A leucine on an exposed strand sits in the middle of our site, and the starting binder meets it twice, through its backbone and through its side chain. It belongs to mammalian hydroxysteroid 17-beta dehydrogenase 7, and its partner is an 81-residue minibinder. None of these binders has been made or assayed; structures and outcomes alike are computed.

Here is the target: MRKVVLITGASSGIGLALCKRLLAEDDELHLCLACRNRNKAEAVRASLLASHPTAEVTIVQVDISNLQSVFRASKELKQRFQRLDCIYLNAGIMPNPQLNIKALFFGLFSS

And here is the starting binder: PIYLEVEFAGQTERVPLEPDGVEEKTALFELPDGDLVAVEMLVITDTDPDGRARAVAFGRPVPVNPDKPPPSGTAKVRLRN

Predicted starting complex, target first:
């Protein structure tokens, strides 16, 4: 079975560069791109497959500022994959890069 | 016991996890110049059909000092038993 690698913040040039380096080291990886913008993620996937036609690339749409989106993406990943071998958390170039996990959790438990 | 192995800027930190849950976790890194970086994560754990622990994490590296620019680089995260 292929090693499965989850990459968050993958819709930018930094995410593309990371994915290309990972595939240069192991072109049999299954990359899972966790992205808010599906269209940008599809462009990244197309670029990766053009360079590495043997790779497998899956897109999971997720907005990390939205807790319901995070739980849905987690369920999708667990249904598709038995395990994740590695997770990369990028400091993306997206607007408002700050993640406020405490605020997300507090809002969930306050309801 | 399960934990996340979090690697950033050539350093590795271990972050303990509870099985089957949703946890807010932070791994702290002190860079050679003295700057502090926090890898803040939301971690969701469960058990697969074979009885093995598994986890999904979402998050980003952030500067602890808000006056510092966003850190460059990537946190690599792996689940360990």
């Amino acid at each position: 079975m292929r090693k499965v690698v989850l990459i968050t913040g993958a819709s930018s040039g930094i995410g593309l560069a990371l994915c290309k380096r990972l595939l240069a080291e192991d072109d049999e990886l299954h990359l899972c791109l966790a992205c808010r913008n599906r269209n940008k993620a599809e462009a990244v996937r197309a670029s990766l497959l053009a360079s590495h036609p043997t790779a497998e690339v899956t897109i999971v749409q997720v907005d990390i500022s939205n807790l319901q989106s995070v739980f849905r993406a987690s369920k999708e990943l667990k249904q598709r994959f038995q395990r994740l071998d590695c997770i990369y958390l990028n400091a993306g170039i997206m607007p408002n890069p700050q993640l406020n996990i405490k605020a997300l959790f507090f809002g969930l438990f306050s309801s | 016991p399960i934990y996340l192995e979090v690697e950033f800027a050539g350093q590795t930190e271990r972050v303990p996890l509870e099985p089957d849950g949703v946890e807010e976790k932070t791994a702290l890194f002190e860079l050679p110049d003295g700057d502090l970086v926090a890898v803040e994560m939301l971690v969701i754990t469960d058990t697969d059909p074979d009885g093995r622990a598994r986890a999904v994490a979402f998050g980003r590296p952030v500067p602890v000092n808000p006056d510092k620019p966003p850190p460059s680089g990537t946190a690599k995260v792996r689940l360990r038993n």

That leucine is the target's L89. The binder's sixth strand runs alongside it, with backbone hydrogen bonds from binder G73, A75 and V77 to target A91, L89 and I87, respectively. The binder's third, fourth and fifth strands lay side chains against the neighboring helices and loops. Each trial makes one mutation in the running best, which for now is this starting design.

We begin with G59I, in the binder's fifth strand, where the glycine only grazes target T8 and L89. The mutation is computed to be strongly unfavorable. The model can no longer place the binder with confidence, so we have no new contacts to read. Plausibly, a branched side chain needs more room than there is so close to the target.

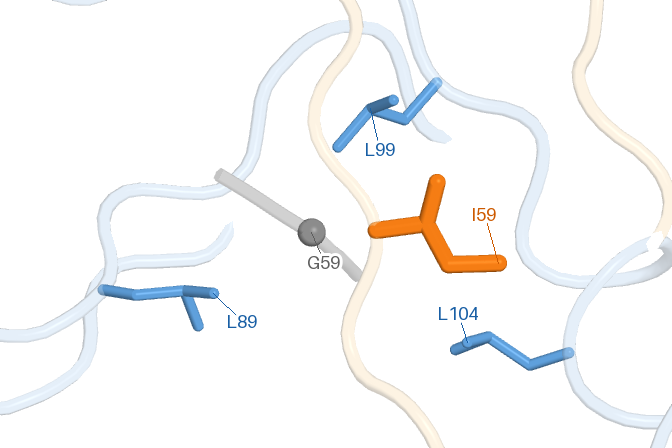
G59I is shown with target L89, L99 and L104, with the old residue in gray, the new one in orange and the target's residues in blue. Here and below, any dashes link polar atoms that lie close in one sampled model; a bond that most other predictions lack is treated as absent in the text.

M41S shortens a fourth-strand methionine that rests against target L89. The predicted effect is negative, and large. No reliable bound arrangement emerges. Serine is small and polar, and I would infer that it leaves bare a hydrophobic surface that methionine covers.

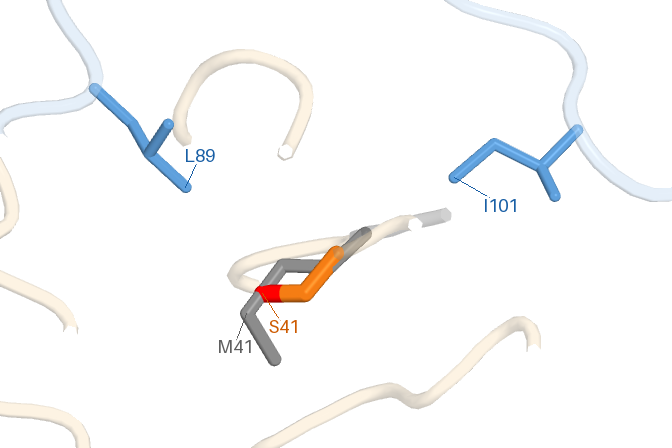
M41S is overlaid on the earlier design's pose, beside target L89 and I101.

Now to the sixth strand and A75L. The alanine shares a backbone hydrogen bond with target L89. This change is predicted to impair binding severely, and the binder's position becomes uncertain. Leucine offers the same backbone groups, so the likely problem is bulk that keeps the two strands from closing together.

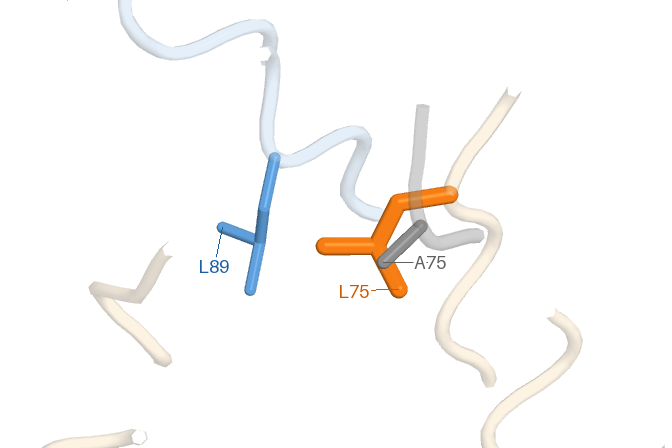
A75L is superimposed on the earlier design's pose, next to target L89.

R54A trims a fifth-strand arginine that lies along target K78 and hydrogen bonds to its backbone. It is expected to hurt a great deal, and it yields no trustworthy pose. Arginine can reach the free carbonyls at the end of a helix, which alanine cannot, so the binder may be losing an anchor.

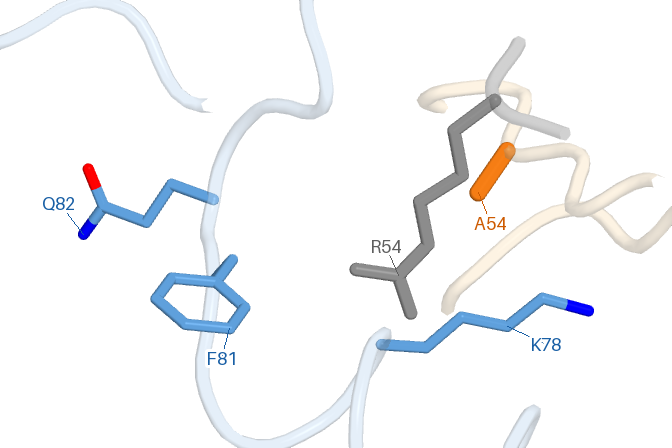
R54A appears with target K78, F81 and Q82.

In the third strand, E23Q removes the charge from a glutamate that just brushes target F105. The mutation is expected to reduce affinity. The glutamine holds no lasting contact, and elsewhere binder R54 stops packing against target K78. That loss may matter, though the contacts do not say how it arises.

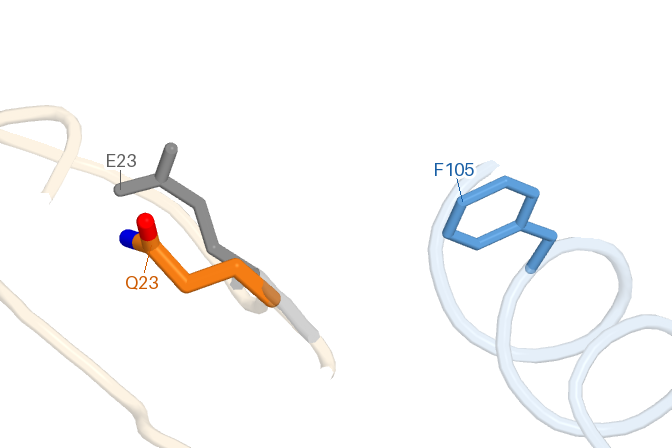
E23Q is drawn beside target F105.

With M41E, we replace the methionine on target L89 with a charged residue of similar length. This is computed to be highly unfavorable. The glutamate hardly reaches L89, and two other packing contacts disappear: binder E24 with target I101, and binder V77 with target I87. Burying a carboxylate is costly, and together with serine this suggests that the position needs a nonpolar side chain.

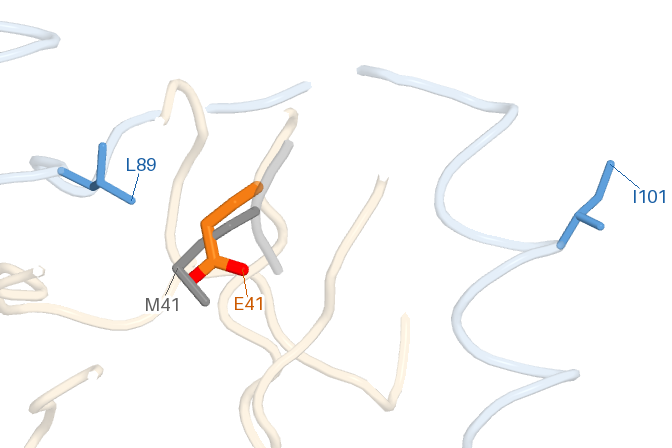
M41E is shown with target L89 and I101.

E24R reverses a charge in the third strand. The glutamate lies against target I101 and K102 and hydrogen bonds to the K102 backbone. The mutation is predicted to improve binding, and it joins the running best. Curiously, the arginine has no persistent target contact in this model, while binder D50 gains a hydrogen bond to target Q82. The binder may settle a little differently, but the local contacts do not explain the gain.

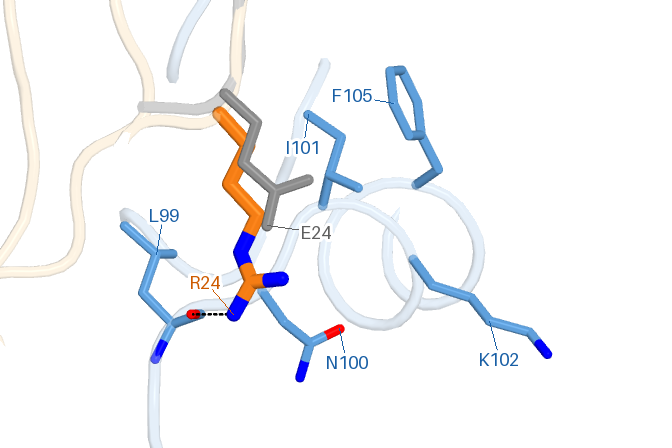
E24R appears among target L99, N100, I101, K102 and F105.

On that background comes T74I, in the sixth strand. The threonine touches target Y88 and N90 and forms a hydrogen bond with N90. The predicted effect is positive, so we carry T74I forward with E24R. Isoleucine gives up the hydrogen bond but keeps both neighbors, and it also reaches I14 and L18 on a target helix. The added hydrophobic packing apparently outweighs a polar bond that water could supply instead.

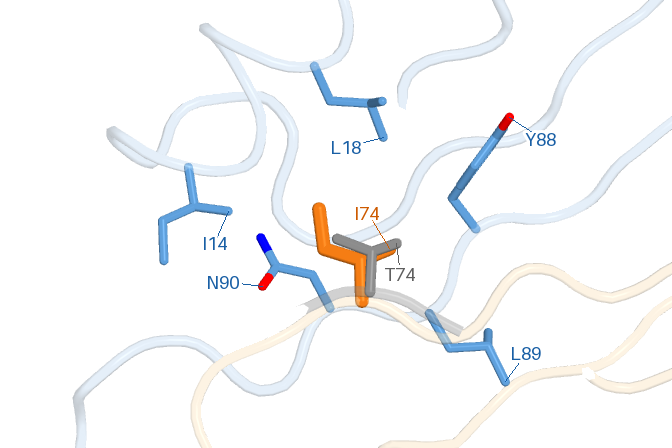
T74I is shown with target I14, L18, Y88, L89 and N90.

M41W puts a large aromatic ring where methionine meets target L89. It is expected to hurt. Tryptophan still sits against L89, and binder V56 even gains contact with target S74, so there is no obvious loss to blame. Considering all three replacements, I would infer that this space suits a side chain that is both nonpolar and flexible.

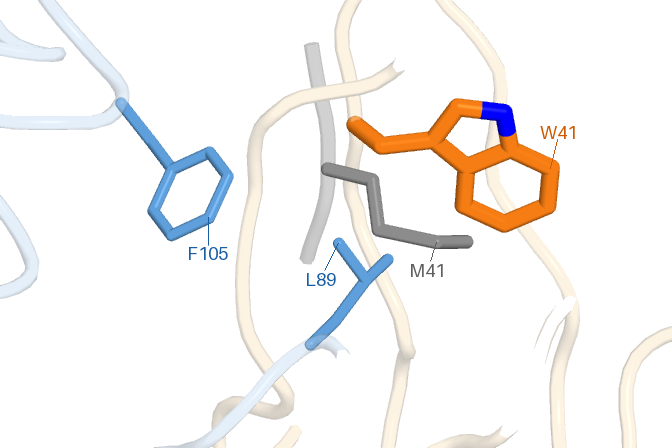
M41W is drawn with target L89 and F105.

Next door is L42M. In the running best, this fourth-strand leucine leans on target L108. The swap is computed to be unfavorable. Methionine only skims target L67 and V70, although binder I44 picks up target S74 and binder F58 picks up target A73. Those gains seem not to repay the loss of the leucine's firmer packing.

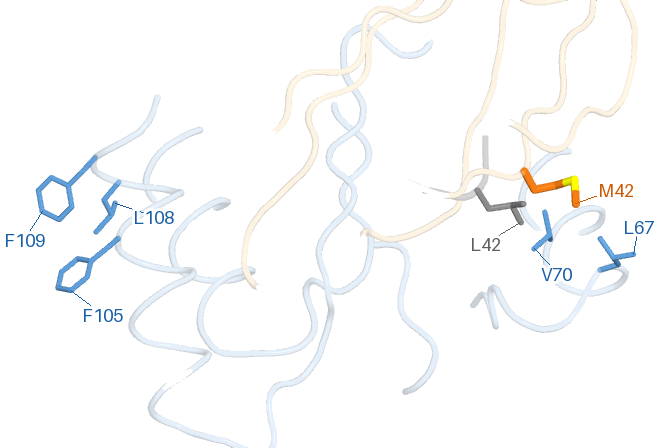
L42M appears with target L67, V70, F105, L108 and F109.

R78F changes a sixth-strand arginine that rests on target C86. It is expected to reduce affinity sharply. Phenylalanine keeps that contact, binder L42 and I44 gain packing on target V70 and S74, and binder R52 moves away from the like charge of target R83. All that sounds helpful, but binder R54 loses a hydrogen bond to the backbone of target Q82. This may contribute, though it hardly accounts for so large an effect.

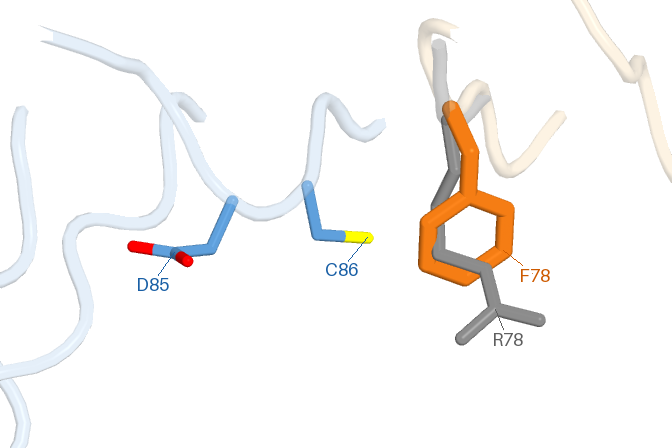
R78F is shown beside target D85 and C86.

R24F brings us back to the third strand. In the model of the current running best, the arginine now lies against target F105 and F109. The mutation is expected to enhance affinity, and the running best becomes E24F/T74I relative to the start. Phenylalanine packs against target I101, K102 and F105. This helical patch offers an aliphatic group, a lysine's hydrocarbon stem and an aromatic ring, which probably suit a phenyl ring better than either charged residue.

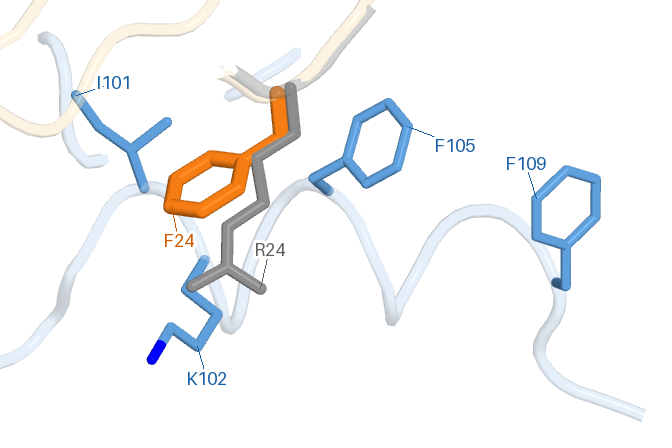
R24F is drawn with target I101, K102, F105 and F109.

T45V exchanges a hydroxyl for a methyl at a fourth-strand position with no regular target partner. The predicted effect is neutral, and we keep threonine. Valine finds no partner either, which is presumably why the exchange matters so little.

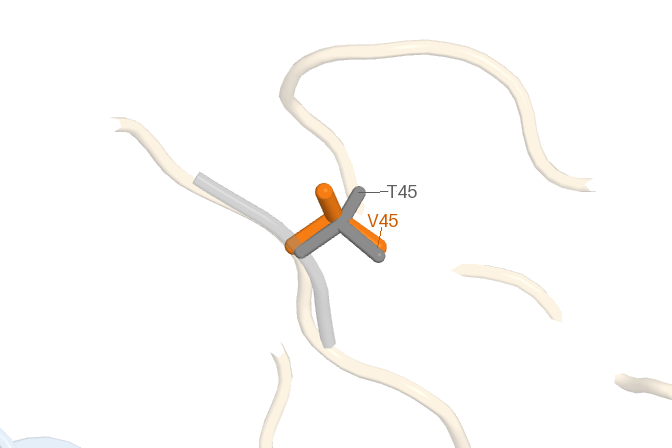
T45V is shown alone, with no target residue near enough to draw.

In the same strand, V39M lengthens a valine at the fringe of target L89. Predicted binding is essentially unchanged, so valine stays. Methionine makes the same glancing contact, and although binder F58 now meets target T8, the extra length seems to bury little of value.

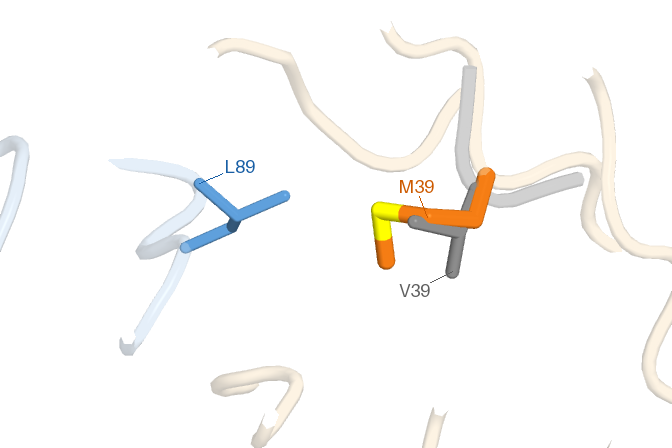
V39M appears next to target L89.

R60E reverses a charge in the fifth strand, where the arginine makes only light contact with target I64, L89, N90 and I101. It is expected neither to help nor to hurt, and it is not carried forward. Yet the glutamate hydrogen bonds to the backbone of target G92 and I93 and packs against I93 and M94. Perhaps the cost of stripping water from the carboxylate cancels what those contacts earn.

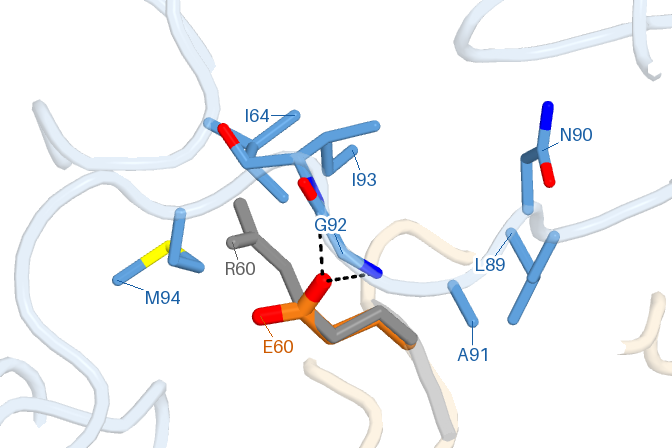
R60E is shown with target I64 and the stretch from L89 to M94.

A53P places proline early in the fifth strand, at an alanine with no consistent target contact. The mutation is computed to be about neutral, and the running best stands. Proline also stays clear of the target, while binder R60 gains a contact with target Q98. The backbone here seems to tolerate the constraint without profiting from it.

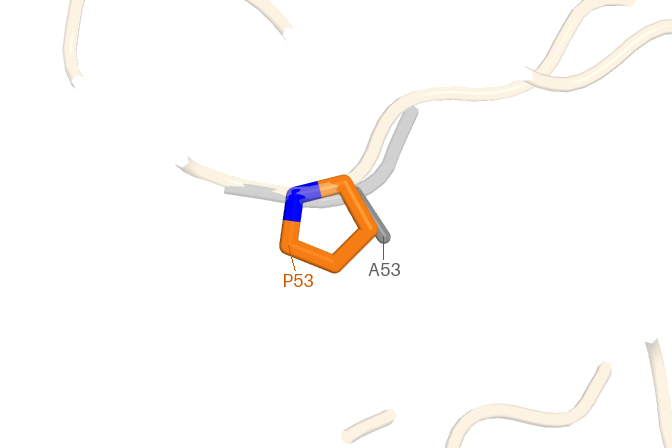
A53P is drawn by itself, since no target residue lies close by.

G73I adds a side chain in the loop leading into the sixth strand, where the glycine shares a backbone hydrogen bond with target A91. It is predicted to impair binding. That bond disappears, the isoleucine merely grazes target L89, and binder F58 loses contact with target L6, although binder R54 gains a hydrogen bond to the backbone of target K78. Glycine probably permits a backbone shape that extends the strand pairing and that isoleucine resists.

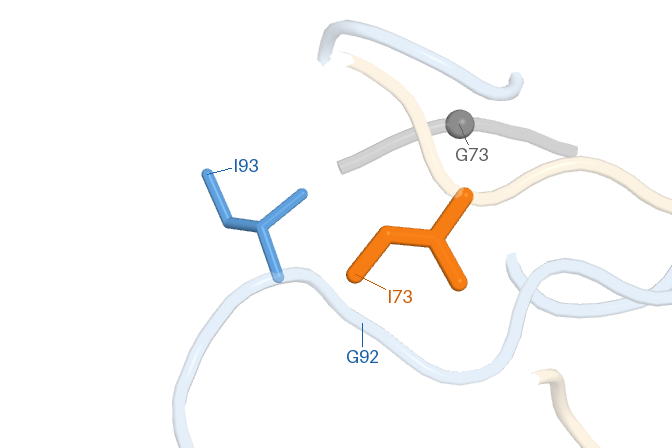
G73I appears with target G92 and I93.

The best design overall is therefore E24F/T74I, which is predicted to bind far better than the start. Here is its sequence: PIYLEVEFAGQTERVPLEPDGVEFKTALFELPDGDLVAVEMLVITDTDPDGRARAVAFGRPVPVNPDKPPPSGIAKVRLRN

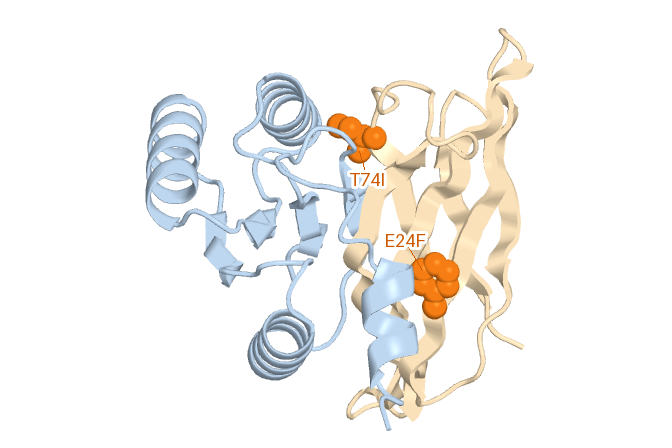
The whole final complex has the target in pale blue and the binder in pale orange, with the side chains of E24F/T74I as orange spheres.

So what does this target want? In the final model, a confident one, the interface is built on strand pairing, with binder G73, A75 and V77 bonded to target A91, L89 and I87. Around that pairing, the predictions favor well-fitted hydrophobic side chains: isoleucine at binder position 74 to reach target I14 and L18, phenylalanine at 24 for target I101, K102 and F105, a flexible methionine at 41 over target L89, and leucine at 42. Binder V22, I44, V56 and F58 extend this surface, though no trial changes them.

At the polar edge, the predictions favor arginine at binder position 54, bonded to the backbone of target F81 and Q82, near the salt bridge between binder D46 and target K78. They also favor keeping binder R78 and E23, for less evident reasons. They argue against bulk at binder G59, G73 and A75, and against polar or oversized residues at 41. In short, they favor staying small where the backbones approach each other, and adding hydrophobic surface where the target's helices have room to receive it.